The target is a bacterial NIL domain-containing protein.

Target sequence: MKKRFYLTYPPELIKEPLIYQVGKLYKVVTNIRQSSISDKMAVVGLELEGEPGEIDKAVKFFSDKGVKVEPIELDIVE

Starting antibody Fv, with the heavy and light chains each numbered sequentially: VH: QVQLVQSGAEVKKPGASVKVSCKAFGYTFTAFFIHWVRQAPGQGLEWVGWILPLIDLTNYAQKFQGRVTMTRDTSISTAYMELSRLRSDDTAVYYCARLLNDEEDPYIWGQGTMVTVSS VL: DIQMTQSPSSVSASVGDRVTIACRASESVNNKLNWYQQRPGKAPQLLIYAASNLDSGVPSRFSGSGSGTDFTLTINSLQPEDFATYYCQQRAKDPLTFGGGTKLEIK

Folding the sequences together gives this model.
Amino acid sequence: MKKRFYLTYPPELIKEPLIYQVGKLYKVVTNIRQSSISDKMAVVGLELEGEPGEIDKAVKFFSDKGVKVEPIELDIVE
Amino acid sequence: QVQLVQSGAEVKKPGASVKVSCKAFGYTFTAFFIHWVRQAPGQGLEWVGWILPLIDLTNYAQKFQGRVTMTRDTSISTAYMELSRLRSDDTAVYYCARLLNDEEDPYIWGQGTMVTVSS
Amino acid sequence: DIQMTQSPSSVSASVGDRVTIACRASESVNNKLNWYQQRPGKAPQLLIYAASNLDSGVPSRFSGSGSGTDFTLTINSLQPEDFATYYCQQRAKDPLTFGGGTKLEIK
Repeated sequence: MKKRFYLTYPPELIKEPLIYQVGKLYKVVTNIRQSSISDKMAVVGLELEGEPGEIDKAVKFFSDKGVKVEPIELDIVE
Repeated sequence: QVQLVQSGAEVKKPGASVKVSCKAFGYTFTAFFIHWVRQAPGQGLEWVGWILPLIDLTNYAQKFQGRVTMTRDTSISTAYMELSRLRSDDTAVYYCARLLNDEEDPYIWGQGTMVTVSS
Repeated sequence: DIQMTQSPSSVSASVGDRVTIACRASESVNNKLNWYQQRPGKAPQLLIYAASNLDSGVPSRFSGSGSGTDFTLTINSLQPEDFATYYCQQRAKDPLTFGGGTKLEIK
């Protein structure tokens, strides 16, 4: 299962390797699709691939750290 | 098939405001940043800012803080850029663009909107 | 802000020539450097992303190289449609910034 999210980092977390940590902690594959980074804020489009429960754990990890997580719904028909 | 279509040319007097629209076709509008870039006649490209339509988040170049507002209407897949207290040096073509560094998601520019500010 | 310096500001060349355009960033942008082509009266079009990757449909006569602060766009065997203005642009950090442009004119 693949799901995409926008992650909005507060200033204090911009340099933290959270995506790497998520990949080590949970059975998910991470793919950075897009980012916008400044000294004051980072917004990262992240794709997570894995079992739904593992994706949910990864999302909770980001949220618990104070990253704002917003799901992306794509109008793609398979 | 994927395209950005902008509103038509505008002529304004100094001190007025202008609102340029940018309608997206052929992709999930909310999923991608929309950047605004302007180009004065005979000059280079200057980044104005971006909006992320999904969460209505914006980031503006410092030069435009306090004069620019970027909004969107997700029901019609349209982004807007409004620039207030216009000056003659705001005369430019204003582009909206999807500026990605992702192989799967192509870069797309609108056709540009000429805004002329003259007394 | 990361300042982007392009050189030369203009160049005259003939069909079939090889042209090289330089771009320098005021601080490292790693490989987060794009090249755009802009024909008169048209919106810019992406040629190269991540310093050296050709965008889909871009002819192989275009190439990009460099990393860090110094980058080059090379056009081998110029064609009539290549006479345009070229811009570099960094995407390492907001605000996004562009080079001043290089106008490529027919000799």

All structures and binding changes described here are computed predictions, not laboratory measurements.

What happens when the starting design takes heavy Asp102→Thr?

It is about as likely to bind, by the model, and the starting design remains the reference. Threonine still rests against target Arg33 but lacks the charge for aspartate's salt bridge. New hydrogen bonds, from the heavy Phe32 backbone to target Tyr6 and from heavy Asn101 to target Ser35, may offset that loss.

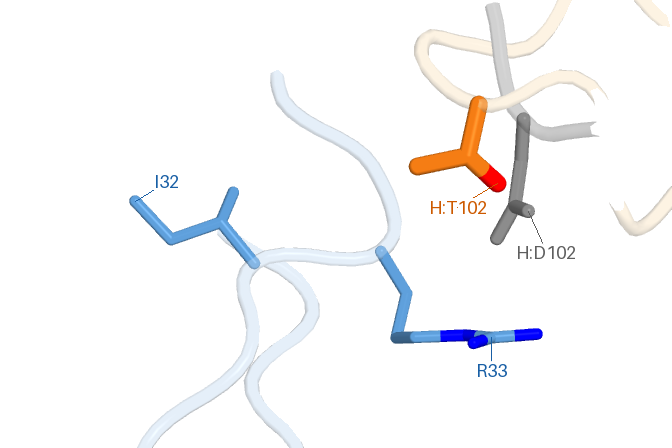
Heavy Asp102→Thr beside target Ile32 and Arg33, with the old side chain in gray, the new one in orange and target residues in blue. Dashes in these pictures mark polar contacts in a single prediction; a bond that most other predictions lack is treated as absent in the text.

How does heavy Leu54→Ile + heavy Asp105→Tyr + light Asp94→Glu fare?

This is a better predicted binder and becomes the reference. Heavy Ile54 keeps leucine's contacts with target Tyr6 and Glu70 but not Ile72. Heavy position 105 trades a salt bridge with target Arg33 for a hydrogen bond to Arg4 and packing against Glu78. Light Glu94 preserves the hydrogen bond to target Ser36 and the backbone pairing with Ile37, and the longer residue also packs against Ser36.

Elsewhere, heavy Asn59 meets target Met41 and heavy Arg98 forms a salt bridge with target Glu78, while heavy Thr28 leaves target Leu74. Engaging Glu78 may help, but no single mutation can be credited.

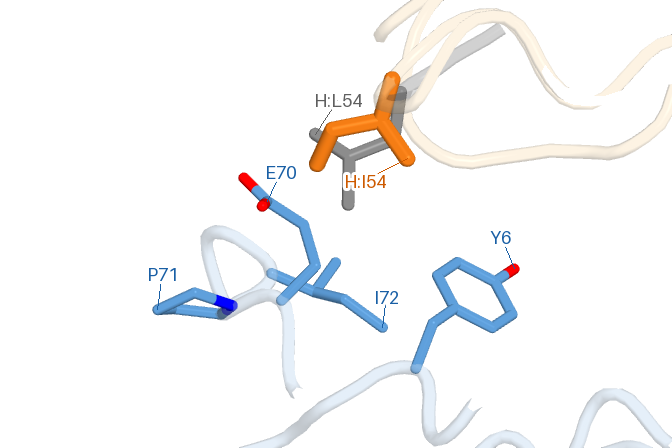
Heavy Leu54→Ile with target Tyr6, Glu70, Pro71 and Ile72.

What comes of heavy Leu52→Tyr + heavy Arg98→Tyr?

The result is a far poorer predicted binder, so the reference stands. Heavy Leu52 lies against target Tyr6 in the reference, and heavy Arg98 pairs with target Glu78. The variant cannot be placed reliably on the target, leaving its contacts unknown. Tyrosine may be too bulky at 52 and cannot supply the positive charge at 98, but either explanation is an inference.

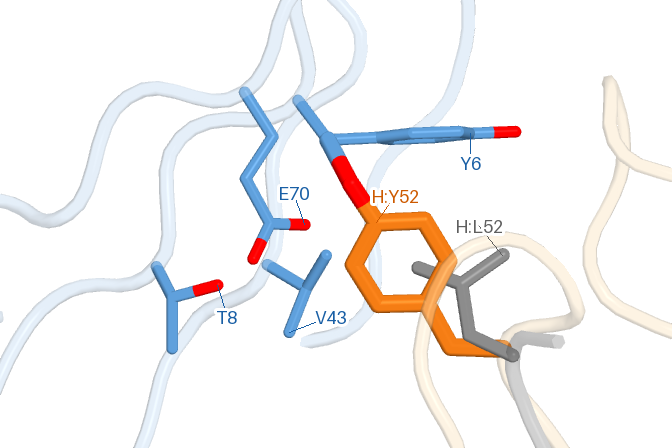
Heavy Leu52→Tyr with target Tyr6, Thr8, Val43 and Glu70.

What is the effect of heavy Tyr27→His + heavy Ile54→Phe + heavy Leu57→Ile?

By the model, binding becomes much less likely, and the mutations are dropped. Heavy His27 makes fuller contact with target Glu78 than tyrosine does. Heavy Phe54 stays on target Tyr6 but exchanges Glu70 for Pro71 and Ile72, while heavy position 57 shifts from target Met41 to Val43. Target Glu78 loses its salt bridge with heavy Arg98 and its packing with heavy Tyr105. The new contacts apparently do not make up for those displaced.

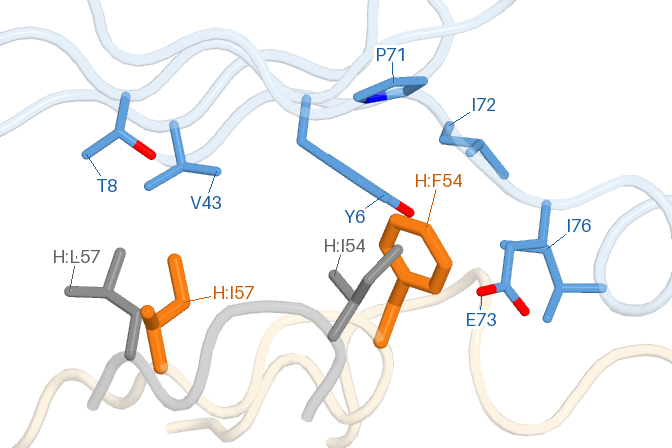
Heavy Ile54→Phe + heavy Leu57→Ile among target residues including Tyr6, Val43, Pro71 and Ile72.

Does heavy Thr58→Ser make a difference?

It gives a poorer predicted binder and is not kept. With or without threonine's methyl group, this residue only grazes target Met41, and heavy Tyr105 even gains contact with target Leu74. The contacts do not explain the decline.

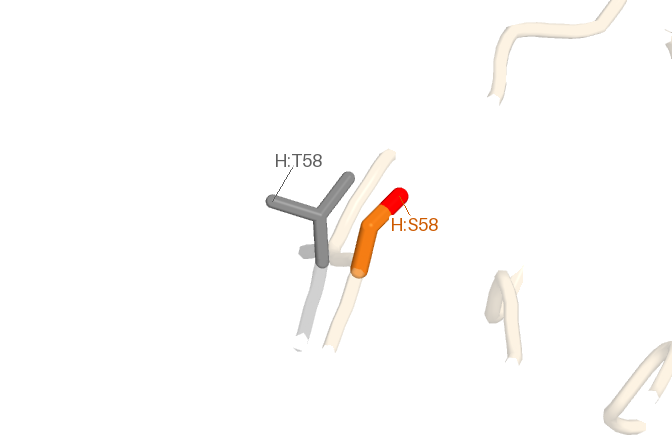
Heavy Thr58→Ser, with no target residue near enough to draw.

Where does heavy Ile55→Arg + heavy Leu57→Asp + heavy Tyr105→Ser lead?

This step yields a far poorer predicted binder, leaving the reference in place. There, heavy Ile55 rests on target Glu70, heavy Leu57 on target Met41, and heavy Tyr105 engages target Arg4 and Glu78. The variant has no trustworthy bound arrangement to compare. Putting charges at two hydrophobic positions while removing an aromatic ring plausibly undermines packing, though the effects cannot be separated.

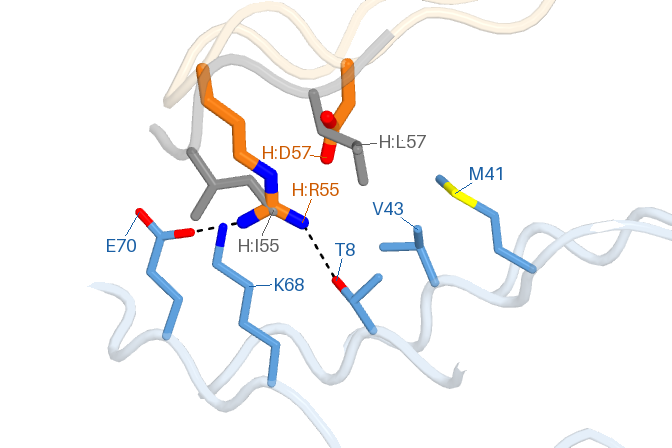
Heavy Ile55→Arg + heavy Leu57→Asp with target Thr8, Met41, Val43, Lys68 and Glu70.

What about heavy Leu57→Lys + heavy Glu104→Asp?

The model makes this design much less likely to bind, and neither mutation carries forward. Heavy Lys57 reaches target Thr8 and Val43 as well as Met41, but brings a charge to a largely nonpolar patch. Heavy Asp104, a methylene shorter than glutamate, keeps the salt bridge to target Arg33 and loses the one to Arg4. Heavy Ile54 also comes away from target Glu70. Either mutation could be responsible.

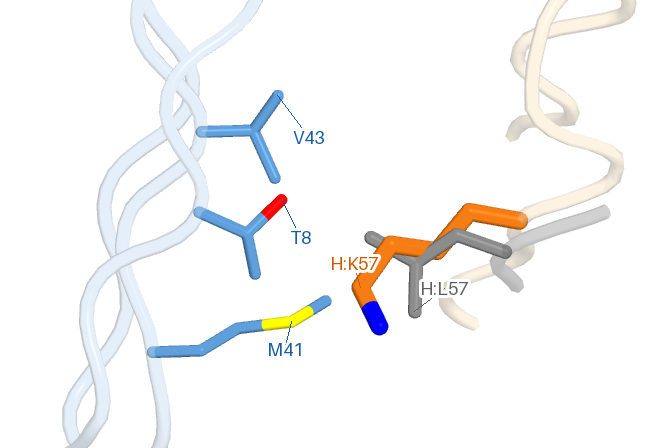
Heavy Leu57→Lys with target Thr8, Met41 and Val43.

How does the design respond to heavy Pro106→Thr + light Lys93→Leu?

It becomes a better predicted binder and takes over as the reference. Light position 93 gives up a salt bridge with target Asp39, in a loop, and its leucine settles against the strand residues Ile37 and Ser38. Heavy Thr106, like proline, only brushes target Glu78, while neighboring heavy Tyr105 gains contact with target Leu74. Exposed salt bridges are often worth little, so the nonpolar packing may be a good trade, although removing proline could also let CDR-H3 adjust.

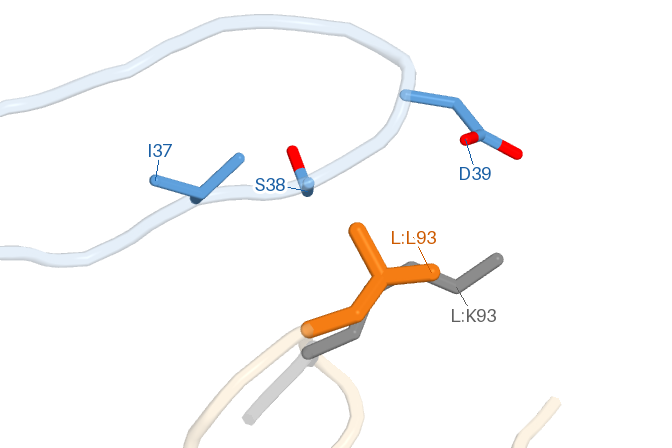
Light Lys93→Leu with target Ile37, Ser38 and Asp39.

What follows from heavy Leu57→Tyr + heavy Leu100→Phe + heavy Thr106→Ser?

Binding is less likely, by the model, so the reference is unchanged. Heavy Tyr57 leaves target Met41 to touch Thr8 and hydrogen-bond with Lys68, and heavy Asn59 loses Met41 too. Heavy Phe100 lies against target Arg33 and Gln34, where leucine hardly reaches Gln34. Heavy Ser106 stays at the fringe of target Glu78, and heavy Tyr105 gains a hydrogen bond to the target Ile76 backbone. Uncovering Met41 may cost more than these additions return.

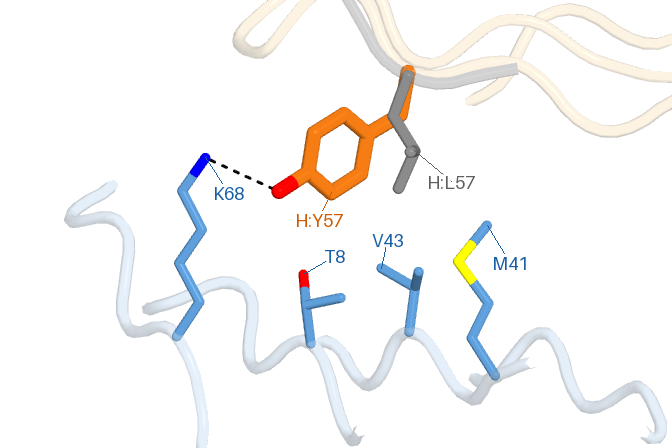
Heavy Leu57→Tyr with target Thr8, Met41, Val43 and Lys68.

What does heavy Asn101→Asp + light Val29→Ile do?

It produces a comparable predicted binder, and the reference stays. Heavy residue 101 only skims target Arg33 in either form, and light residue 29 has no consistent target contact before or after. That fits the lack of a clear change.

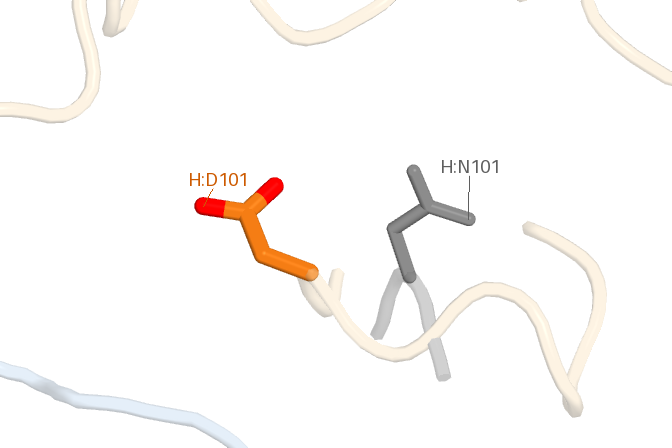
Heavy Asn101→Asp, with no target residue within drawing range.

How does heavy Leu100→Thr turn out?

The design is more likely to bind, by the model, and becomes the reference. Leucine's faint contact with target Gln34 gives way to a hydrogen bond. The adjoining loop engages as well: the heavy Asn101 backbone hydrogen-bonds to target Gln34, and heavy Asp102 pairs backbone to backbone with target Arg33. This gain belongs to a single mutation. A small polar side chain probably suits the glutamine's amide and lets CDR-H3 lie closer to the strand.

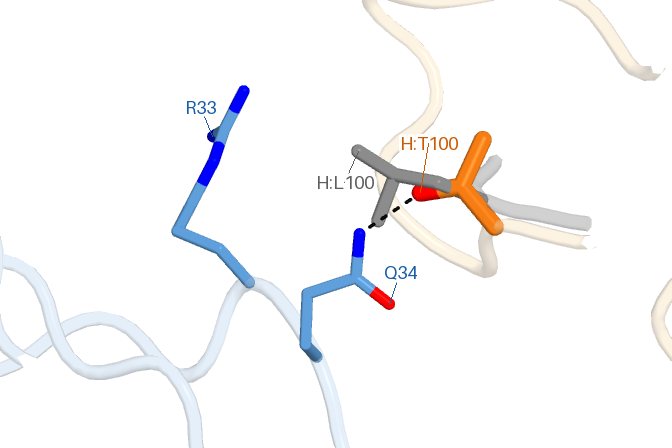
Heavy Leu100→Thr with target Arg33 and Gln34.

And heavy Phe33→Tyr?

This variant is a poorer predicted binder and is set aside. The ring still touches target Tyr6 and Ser36 but loses Val43. Heavy Trp50 also loses target Val43, and heavy Tyr105 parts from target Leu74. The only chemical addition is a hydroxyl, which suggests that this snug site has little tolerance for extra size or polarity.

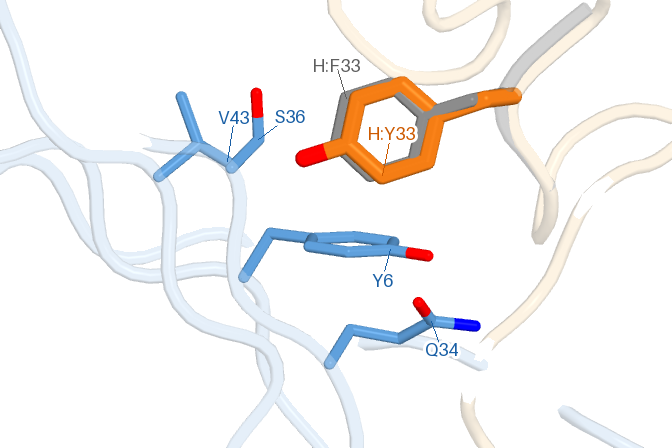
Heavy Phe33→Tyr with target Tyr6, Gln34, Ser36 and Val43.

What results from heavy Ile54→Val + heavy Thr106→Met?

A far poorer predicted binder results, and the reference holds. Heavy Val54 retains contact with target Tyr6 and Glu70, while heavy Met106 lacks even threonine's slight touch on target Glu78. The clearer losses are nearby in CDR-H3: heavy Asn101 packing with target Gln34, the heavy Asp102 backbone bond to target Arg33, and the heavy Glu104 salt bridge to target Arg4. Methionine may unsettle that loop, although a cost from the smaller valine cannot be excluded.

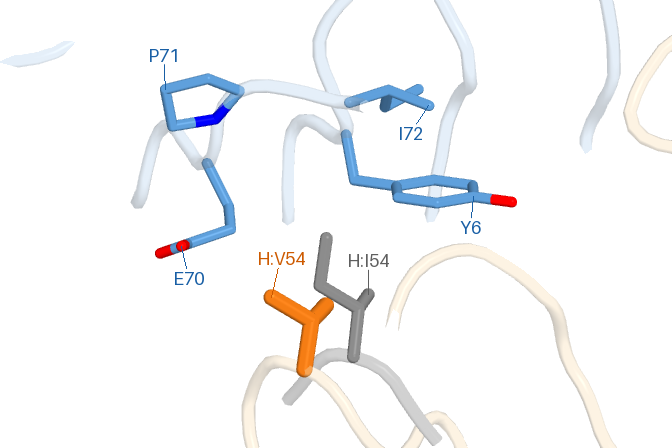
Heavy Ile54→Val with target Tyr6, Glu70, Pro71 and Ile72.

What happens with heavy Glu104→Trp?

By the model, the design is much less likely to bind, so glutamate stays. Heavy Glu104 forms salt bridges with target Arg4 and Arg33 and lies against Arg33 and Val77, whereas tryptophan finds no lasting contact. Heavy Asn101 also loses its packing and backbone hydrogen bond with target Gln34, and heavy Asp102 its backbone pairing with target Arg33. The acid appears to anchor the loop to the arginines in a way that a bulky neutral ring cannot.

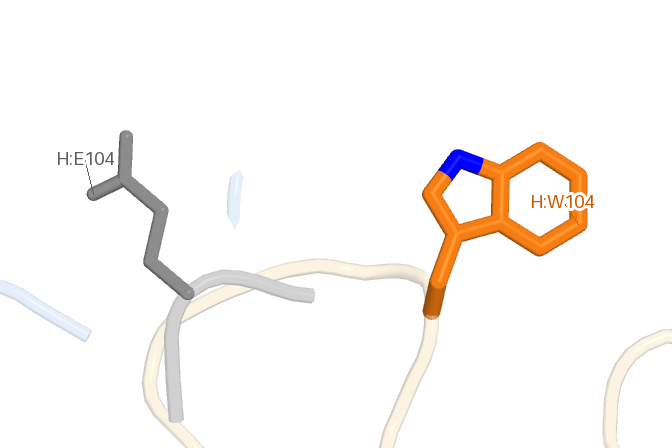
Heavy Glu104→Trp, with the old binder overlaid on the new pose and no target residue close enough to draw.

How does heavy Asp102→Glu + heavy Thr106→His compare with the reference?

It is a poorer predicted binder and is not adopted. Heavy Glu102 keeps the salt bridges to target Arg4 and Arg33 and adds packing and a hydrogen bond with Gln34, but loses the backbone pairing with Arg33. Heavy His106 remains marginal to target Glu78. Although heavy Ile54 gains target Ile72, heavy Asn101 loses its hold on target Gln34 and heavy Glu104 its bridge to target Arg4. Preserving charge seems insufficient when the surrounding network is rearranged, whichever mutation causes it.

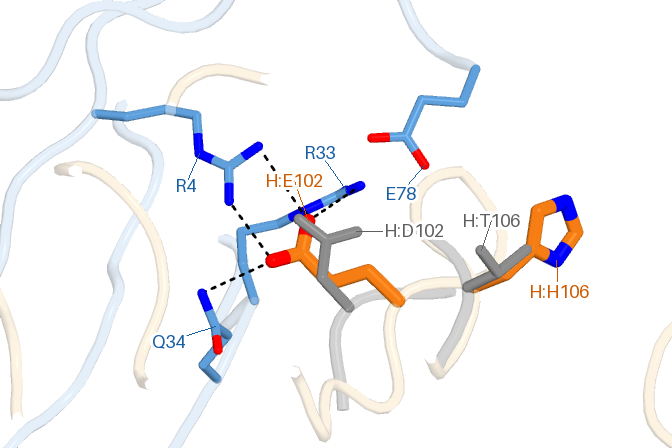
Heavy Asp102→Glu + heavy Thr106→His with target Arg4, Arg33, Gln34 and Glu78.

Which design comes out best overall?

It is the reference established at the heavy Leu100→Thr step, a far better predicted binder than the start, with a confidently modelled interface. It carries heavy Leu54→Ile + heavy Leu100→Thr + heavy Asp105→Tyr + heavy Pro106→Thr + light Lys93→Leu + light Asp94→Glu.

Its sequence: VH: QVQLVQSGAEVKKPGASVKVSCKAFGYTFTAFFIHWVRQAPGQGLEWVGWILPIIDLTNYAQKFQGRVTMTRDTSISTAYMELSRLRSDDTAVYYCARLTNDEEYTYIWGQGTMVTVSS VL: DIQMTQSPSSVSASVGDRVTIACRASESVNNKLNWYQQRPGKAPQLLIYAASNLDSGVPSRFSGSGSGTDFTLTINSLQPEDFATYYCQQRALEPLTFGGGTKLEIK

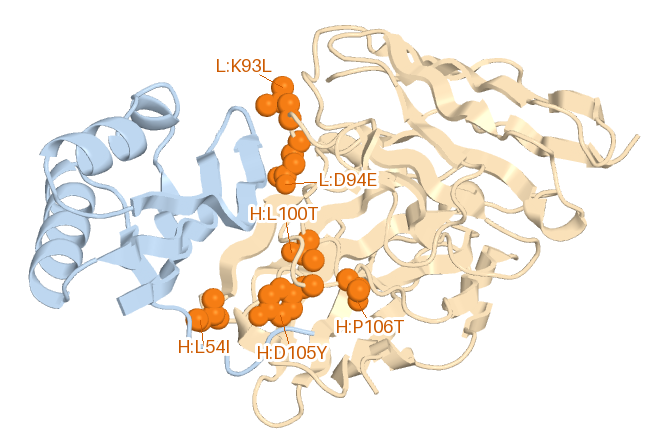
The whole final complex, with the target pale blue, the binder pale orange and side chains that differ from the start as orange spheres.

What does this target want from a binder?

The predictions favor nonpolar side chains over the strand surface around target Tyr6, Met41, Val43 and Glu70. Heavy Phe33 and Trp50 supply aromatic rings, with aliphatic heavy Leu52, Ile54, Ile55 and Leu57 alongside. Facing target Arg4 and Arg33, they favor acids, most clearly heavy Glu104; the charge on heavy Asp102 appears dispensable in the starting design.

Along target Arg33 to Ser38, they favor close hydrogen bonding, through a small polar threonine at heavy 100 and the backbones of heavy Asn101, heavy Asp102 and light Glu94. Light Leu93 extends the packing along this strand, while heavy Arg98 and Tyr105 engage the target's tail between Leu74 and Glu78. Of the retained mutations, only heavy Leu100→Thr is tested alone, so the others are supported as combinations.

The predictions disfavor tyrosine at heavy 33, serine at heavy 58 and tryptophan at heavy 104. With less certainty about the cause, they also disfavor combinations that put charges or larger rings on the aliphatic CDR-H2 positions, or that loosen CDR-H3 from target Arg4, Arg33 and Gln34.